Side-chain replacements in a minibinder against endoribonuclease L-PSP

The target was endoribonuclease L-PSP.

Target sequence: MGDIVDVPGVTTGTSPYPSARRVGDLVFVSGQVSFDDTGHVVGTDVVEQTRHSLTRLDRVLAAAGTTLHDIASATVYLANAGDAPRFNEEWMRWFAAEHRPARATVVADLLDPQLLVEIQAIAVTGRGSTEGKEAE

Starting binder sequence: SYENLSEEEKEASRRKFFLLYTKYHGVLLNIKDKAEKAGKFNEVMDMIFDMSYEQADKAFKAIREKIKEGKATAEIVFELLEKYANQ

Co-folded model of the target and the binder:
């Protein structure tokens, strides 16, 4: 049995999946897309949707006692292959080189045609703890 | 703009955001939530990315104090961001 994390505005107890599952030191975060808390798409291009999807991912990670810097592995689904350069440029703003997770990036049809990106992540607690080492 | 920066300048911008995120994680989550609810998410993100470290450090300290006091409304948060972005 693992810990269930439901974040208000992301999932509820009746959603078909939780915001995340915590199993030992691992946090498995459900795929995050650029929905606001009412289910409307935020952002019209991949850069805007990446910023917002990463913000929602960060909310879930924070509720699980982790941060973006605790992500060890990510899978990224892009609606359009041509978006990869702009997606990567935005991604690099959020992950300094020493904290970039391992990543697979693939093209896929997303369930809502307005969505351009989906991000699923696995984080590891205990390494960077919620208030671990300061930068430098 | 960011796309016109040299690679050295882009890396400095990335390091700046990394340091701010590390120091102000909860403050940033608060700001982004308020920006989303006000329909200003991308406008606010652009402002944060464009601020110098010193500007953002001052703004986020002031916002953190408002959060601690229970006085951090969206209006106050956005006013503080704009105040320090113009310094």
């Amino acid at each position: 049995m693992g810990d269930i994390v439901d974040v208000p505005g992301v999932t509820t107890g009746t959603s078909p999946y939780p915001s995340a599952r915590r199993v030992g030191d691992l946090v498995f975060v459900s795929g995050q897309v650029s929905f606001d808390d009412t289910g409307h798409v935020v952002g019209t291009d991949v850069v805007e949707q990446t910023r917002h999807s990463l913000t929602r991912l960060d909310r879930v990670l924070a509720a699980a006692g982790t941060t973006l810097h605790d992500i060890a592995s990510a899978t990224v689904y892009l609606a359009n292959a041509g978006d990869a350069p702009r997606f990567n440029e935005e991604w690099m703003r959020w992950f300094a080189a020493e904290h970039r997770p391992a990543r697979a990036t693939v093209v896929a049809d997303l369930l809502d045609p307005q969505l351009l990106v989906e991000i699923q992540a696995i984080a590891v607690t205990g390494r960077g703890s919620t208030e671990g080492k300061e930068a430098e | 703009s960011y796309e016109n920066l040299s690679e050295e300048e882009k890396e400095a911008s990335r390091r700046k955001f990394f340091l701010l995120y590390t120091k102000y994680h909860g403050v940033l989550l608060n700001i982004k939530d308020k920006a989303e609810k006000a329909g200003k998410f991308n406008e606010v993100m652009d402002m944060i990315f464009d601020m110098s470290y010193e500007q953002a450090d001052k703004a986020f300290k002031a916002i953190r104090e408002k959060i601690k006091e229970g006085k951090a409304t969206a209006e106050i948060v956005f006013e503080l961001l704009e105040k320090y972005a113009n310094q």

All structures and outcomes were computed rather than measured, with each effect coming from a comparison of predicted interfaces.

The first variant carried K32L, in the binder's first helix, where the lysine lay against target T55. The replacement improved predicted binding. Leucine kept that contact, probably offering the threonine's methyl group a better nonpolar partner with no charge to bury. This variant became the template, the design on which further replacements were made and against which they were judged.

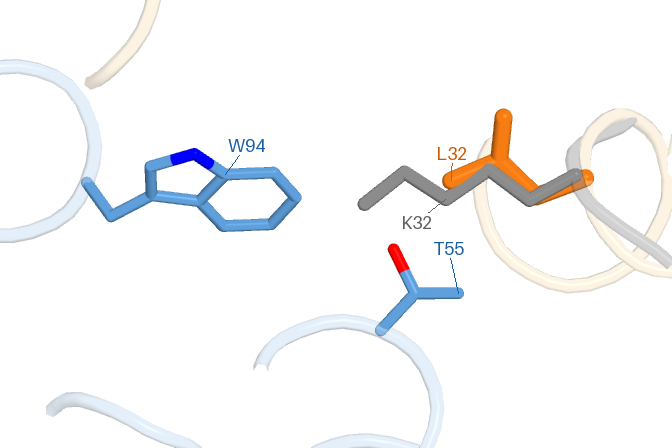
K32L beside target T55 and W94, with the old side chain gray, the new one orange and target residues blue. Here and below, any dashes link polar atoms that lie close in one sampled model; the description keeps to bonds found in a majority of the models.

M45V shortened a methionine in the binder's second helix that touched target R51 and W94. In the prediction, this variant underperformed the template. Valine still met R51 but no longer reached W94, and losing that nonpolar contact may have been the cost.

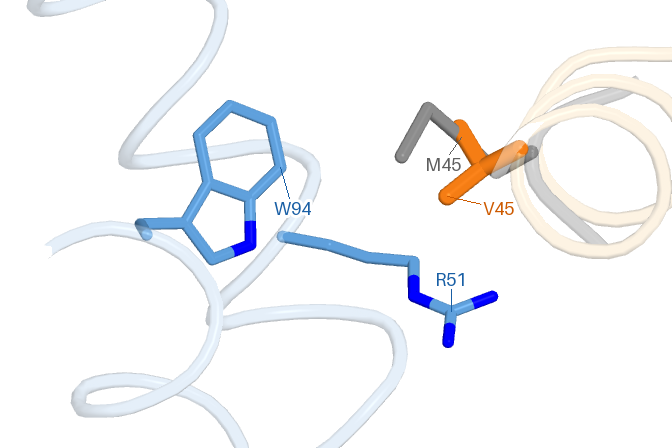
M45V with target R51 and W94.

F17L and T22Q came together in the first helix, where the phenylalanine rested on target W94 and the threonine on target G132. Predicted binding went down sharply. Leucine still touched W94 and glutamine formed a hydrogen bond with target H69, but binder F18 lost target A96. Leucine may have been a poor substitute for a ring, or glutamine too long for its space.

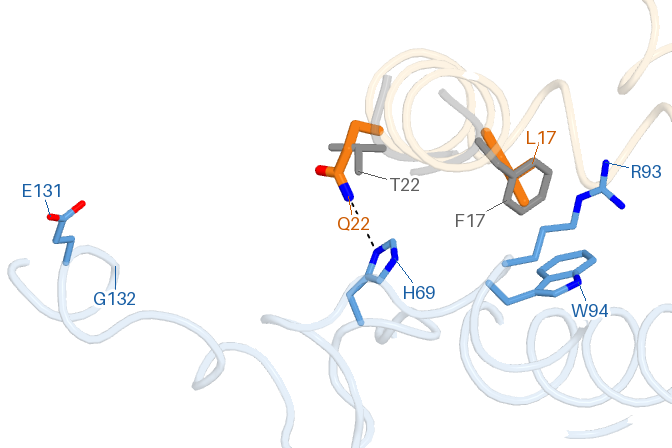
T22Q and F17L with target H69, R93, W94, E131 and G132.

R14Y replaced an arginine that formed a salt bridge with target E89, touched M92 and R93, and sat near the like-charged R100. It came with L32F, at the contact with target T55. The variant showed poorer predicted binding. Tyrosine kept M92 and R93, and phenylalanine added W94, but the bridges from binder position 14 to target E89 and from binder E3 to target R86 disappeared. The extra aromatic contact apparently did not repay those losses.

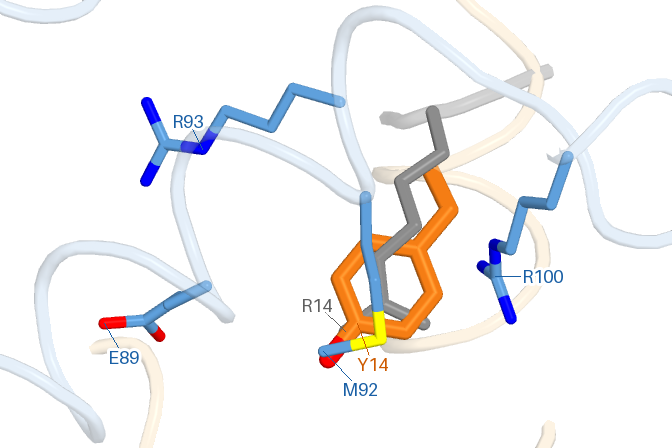
R14Y with target E89, M92, R93 and R100.

T22L was tried alone, at the threonine touching target G132. It greatly worsened predicted binding. The variant could not be placed reliably on the target, so its contacts were unknown. Since glutamine had also appeared in a much poorer variant, this position probably had little room for a longer side chain.

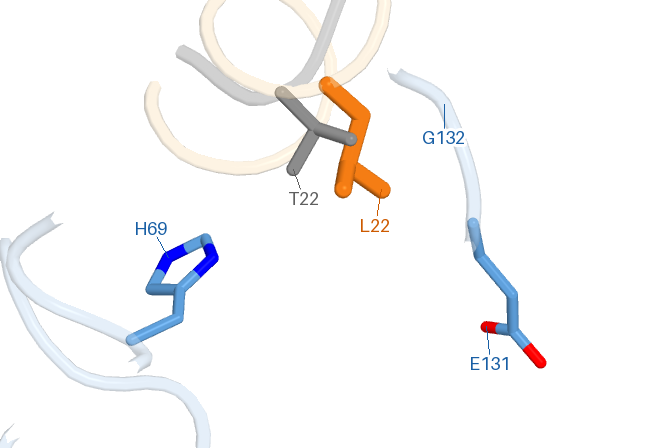
T22L, laid onto the template's pose, with target H69, E131 and G132.

F18T removed a ring that touched target H69, A96 and H99, while A62E changed a third-helix residue with no lasting target contact. The pair outperformed the template in the prediction. Threonine touched only A96, and the glutamate made no stable contact. A small polar residue might have suited the histidine-lined edge, or glutamate might have helped the binder's own helix, but the contacts did not explain the gain. Both replacements entered the template.

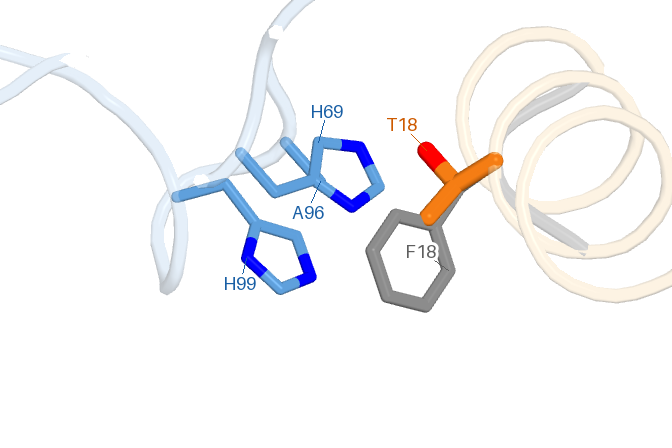
F18T with target H69, A96 and H99.

K23L changed a first-helix lysine that only grazed target A135. Predicted binding went down. Leucine found no regular partner, and binder L29 lost target R59. A nonpolar residue may have been ill suited to this peripheral position, though the contacts gave little explanation.

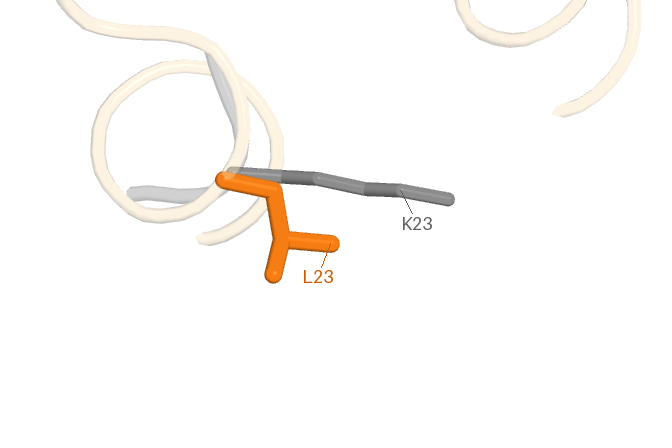
K23L, with no target residue close enough to be drawn.

L29I altered a leucine lying against target D58 and R59. Alongside it, E36L removed a glutamate that touched target D36, hydrogen-bonded to H52 and the backbone of the like-charged D37, and formed a salt bridge with R59. The variant showed far poorer predicted binding. Isoleucine only brushed D58 and A62, while the new leucine met V42 and H52 but could make none of those polar bonds. Either loss could have mattered, and new polar links elsewhere, to target R100 and R51, did not compensate.

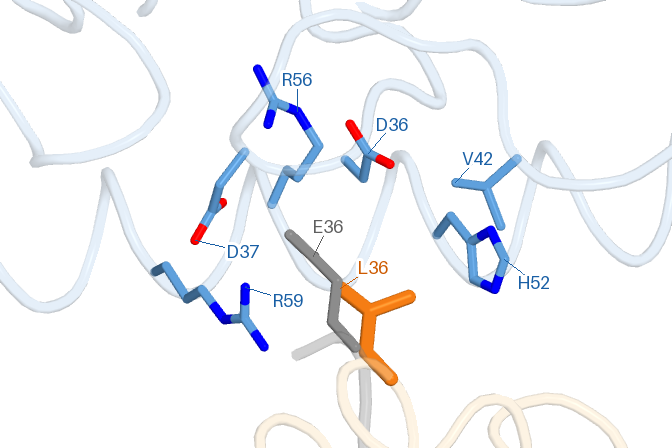
E36L with target D36, D37, V42, H52, R56 and R59.

R14E reversed the charge of the arginine bridging to target E89, and F41M replaced a second-helix ring nestled among target V42, R51, H52 and T55. Together they greatly worsened predicted binding. No trustworthy complex emerged. Repulsion from E89 and the loss of a broad, rigid packing surface were both plausible causes.

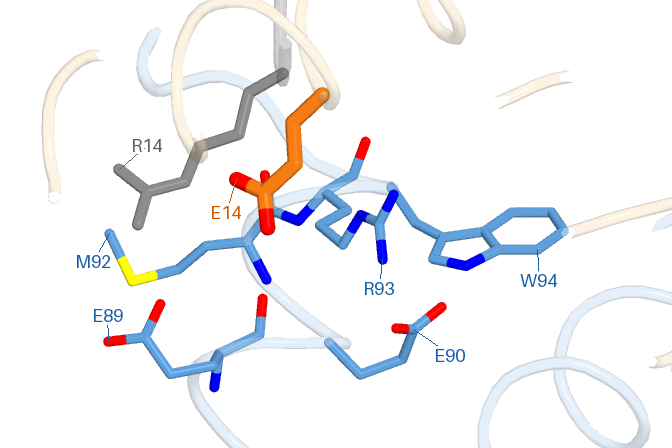
R14E, laid onto the template's pose, with target E89, E90, M92, R93 and W94.

Y2H changed a loop tyrosine touching target R93, and F49H a second-helix phenylalanine touching target R51, R93 and W94. The modelled variant underperformed the template. The histidine at position 2 lost hold of the target, and the one at 49 kept only R93. Smaller, more polar rings seemed to cover this patch less well.

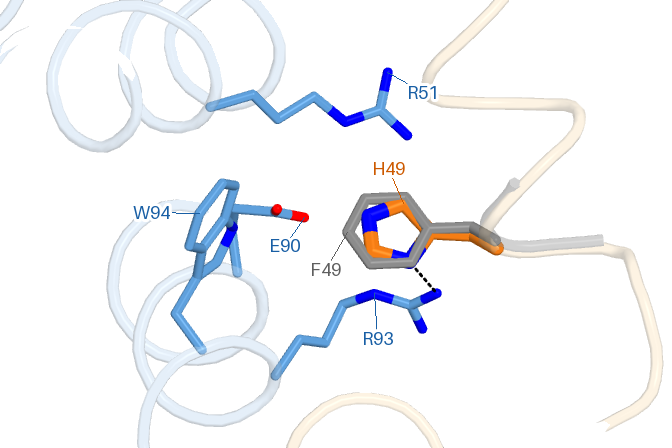
F49H with target R51, E90, R93 and W94.

M45V returned, again removing the methionine against target R51 and W94, now with M47Q at a second-helix position lacking any regular target contact. Predicted binding went up. Valine again touched only R51, and glutamine gained no partner, so the contacts offered no explanation. M45V alone had been unfavorable, but the template had since acquired F18T and A62E, so the difference could have come from M47Q or from that background. Both replacements were carried forward.

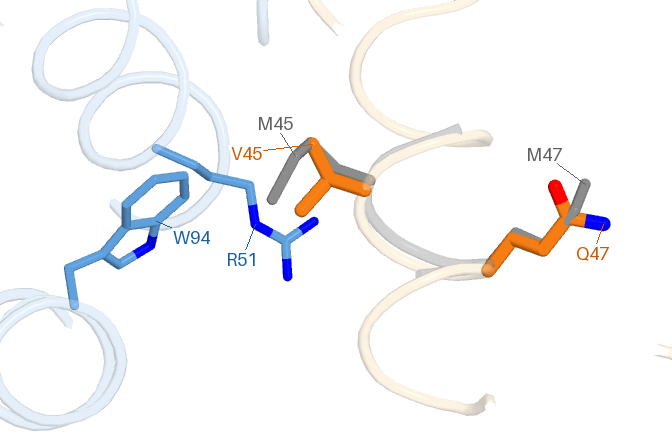
M45V and M47Q with target R51 and W94.

Y2L removed the tyrosine on target R93, and K10Y removed a first-helix lysine that formed a salt bridge with target E89. The variant showed much poorer predicted binding. Leucine lost R93, the new tyrosine only skimmed E89, and binder T18 and E36 lost packing against target A96 and H52, respectively. Giving up two contacts at one end probably shifted the binder, and a new bridge from binder R15 to target E98 did not rescue it.

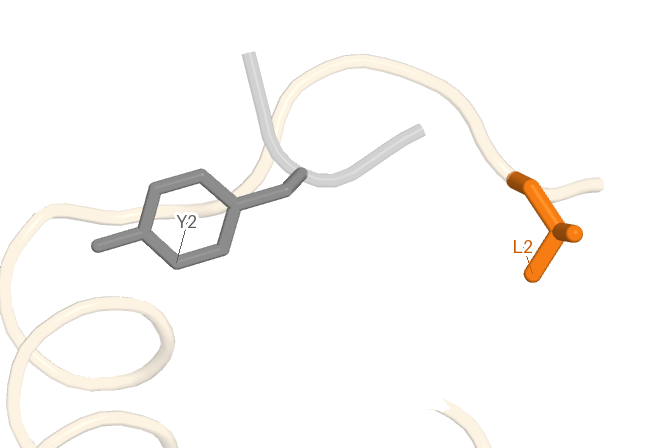
Y2L, with the old binder laid onto the new pose and no target residue close enough to be drawn.

E36A cut back the glutamate bonded to target D37, H52 and R59, while F49Y added a hydroxyl to the ring against target R51, R93 and W94. The pair worsened predicted binding. Tyrosine gained hydrogen bonds to E90 and W94, but alanine retained only a faint contact with H52. Losing the glutamate's network may have outweighed the new bonds, although tyrosine was never tested alone.

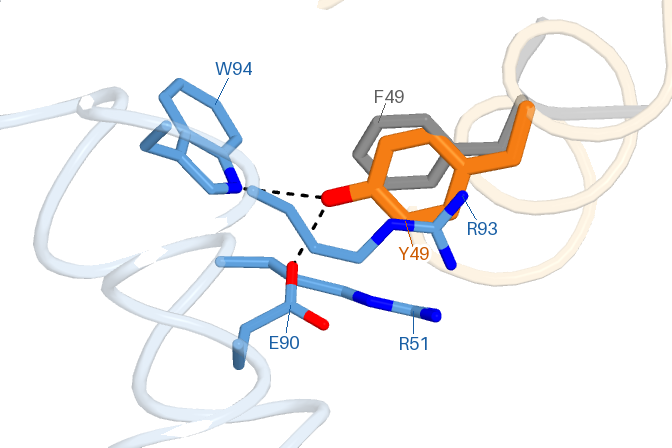
F49Y with target R51, E90, R93 and W94.

V45N changed the valine against target R51, and R64H a third-helix arginine with no persistent target contact. In the prediction, the variant fell short of the template. Asparagine only grazed R51 and W94, and histidine stayed out of the interface. A polar amide was probably a poorer partner for the arginine's hydrocarbon stem and the tryptophan's ring.

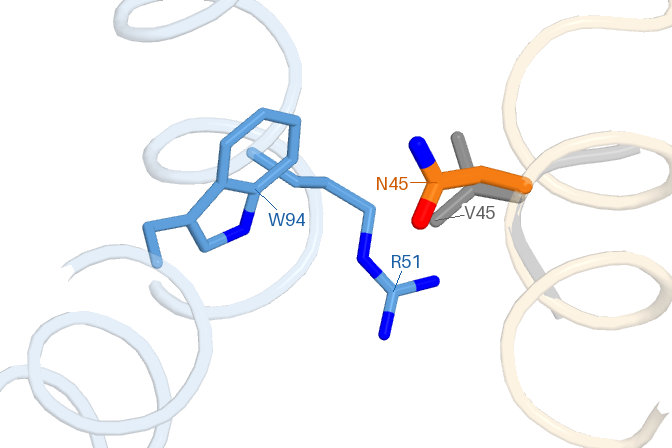
V45N with target R51 and W94.

G26P replaced a first-helix glycine that had no stable partner, and N42D a second-helix asparagine touching target E48. Predicted binding dropped. Aspartate gained a salt bridge with target R51 but sat beside the like-charged E48. Binder E36 also lost its bond to the target's D37 backbone, and binder F41 lost target V42. Charge repulsion, or distortion of the helix by proline, could have been responsible.

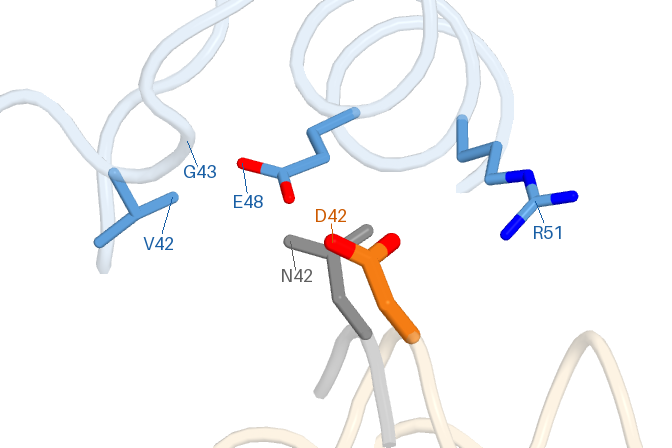
N42D with target V42, G43, E48 and R51.

H25T removed a first-helix histidine that hydrogen-bonded to target D58 and touched T67, while F49E replaced the ring against target R51, R93 and W94. The variant showed far poorer predicted binding. Its position on the target was too uncertain to read contacts from. Threonine may have been too short to reach D58, and glutamate, despite the nearby arginines, offered no ring to pack beside W94.

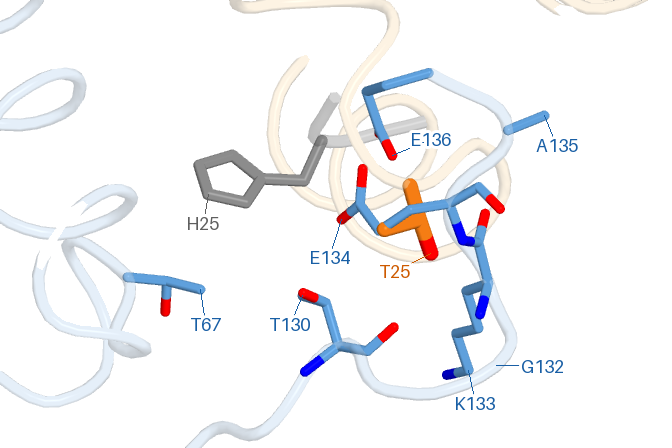
H25T, laid onto the template's pose, with target T67, T130 and G132 through E136.

F41K and F49L replaced two second-helix rings, one against target V42, R51, H52 and T55, the other against R51, R93 and W94. They greatly worsened predicted binding. No dependable binding arrangement was found. Both rings flanking R51 were gone, and lysine would have brought a positive charge close to that arginine, which probably added to the damage.

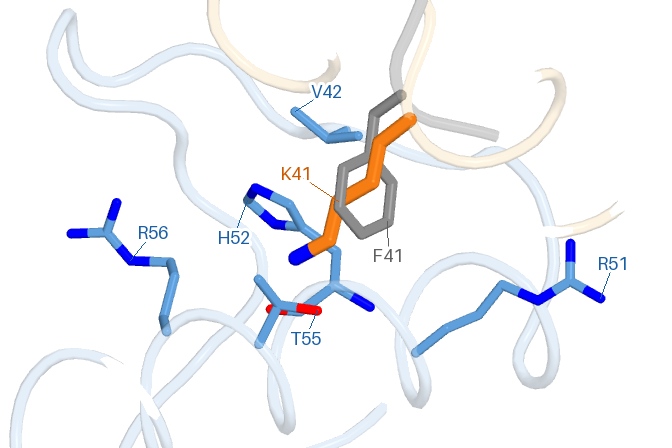
F41K, laid onto the template's pose, with target V42, R51, H52, T55 and R56.

N42R changed the asparagine on target E48, and I67K a third-helix isoleucine with no regular target contact. The modelled variant fell far below the template. It could not be docked with confidence. Arginine might have crowded or repelled target R51, or lysine might have disturbed the binder's own nonpolar packing.

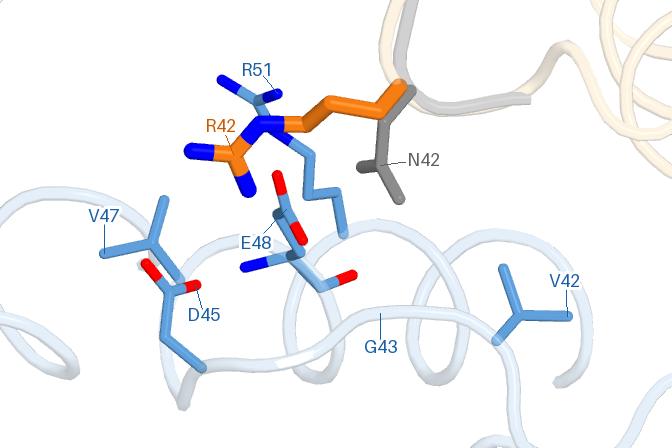
N42R, laid onto the template's pose, with target V42, G43, D45, V47, E48 and R51.

G26L added bulk at the first-helix glycine, which had no lasting target contact. Predicted binding went down. Leucine gained no partner, and binder F41 lost target V42, as it had in the proline variant. Anything larger than glycine may have nudged the helices, though the contacts did not show how.

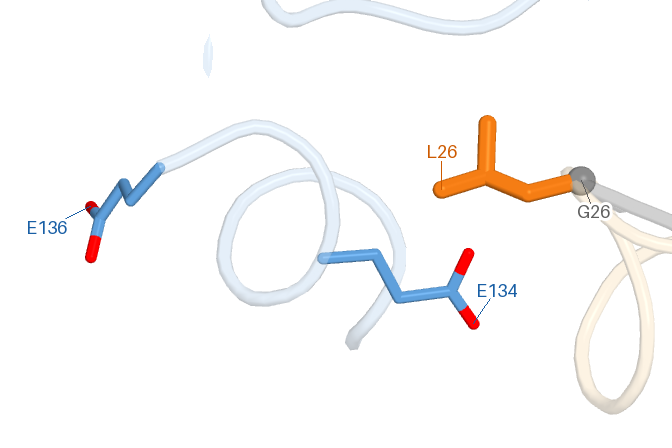
G26L with target E134 and E136.

The best design overall carried F18T, K32L, M45V, M47Q and A62E. Its predicted binding was far better than that of the starting binder, and its interface was modelled with confidence.

Final binder sequence: SYENLSEEEKEASRRKFTLLYTKYHGVLLNILDKAEKAGKFNEVVDQIFDMSYEQADKAFKEIREKIKEGKATAEIVFELLEKYANQ

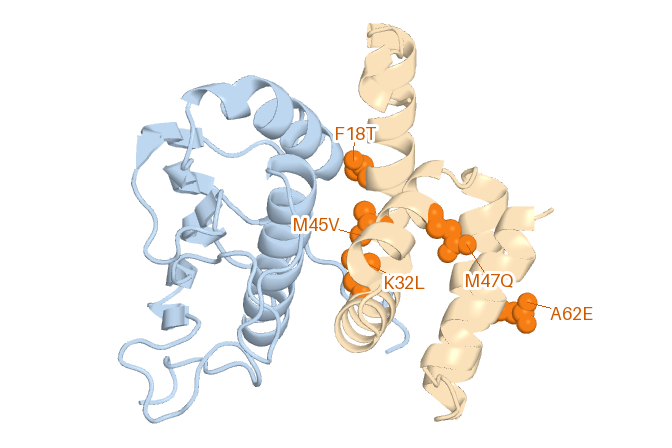
The whole final complex, with the target pale blue, the binder pale orange and side chains that differ from the start as orange spheres.

The predictions favored a binder with nonpolar side chains along the target's R51, T55 and W94 surface: phenylalanines at 17, 41 and 49, leucines at 29 and 32, and valine or methionine at 45, depending on the background. Around these, they favored binder K10 and R14 facing target E89, Y2 against R93, and E36 bonding to H52, R59 and the D37 backbone. Binder Y21 and H25 supplied hydrogen bonds to target D58, and binder D46 bridged to target R51, although Y21 and D46 were never varied. Small residues were preferred at binder positions 18, 22 and 26, and a neutral asparagine at 42.

The predictions argued against lengthening binder residues 22 or 26, putting charges in place of the second-helix rings, and trading the polar bonds at 10, 14 or 36 for nonpolar contact. Most of these preferences came from paired replacements and remained inferences; the benefit of leucine at 32 and the costs of leucine at 22, 23 and 26 were among the few predicted effects seen in isolation.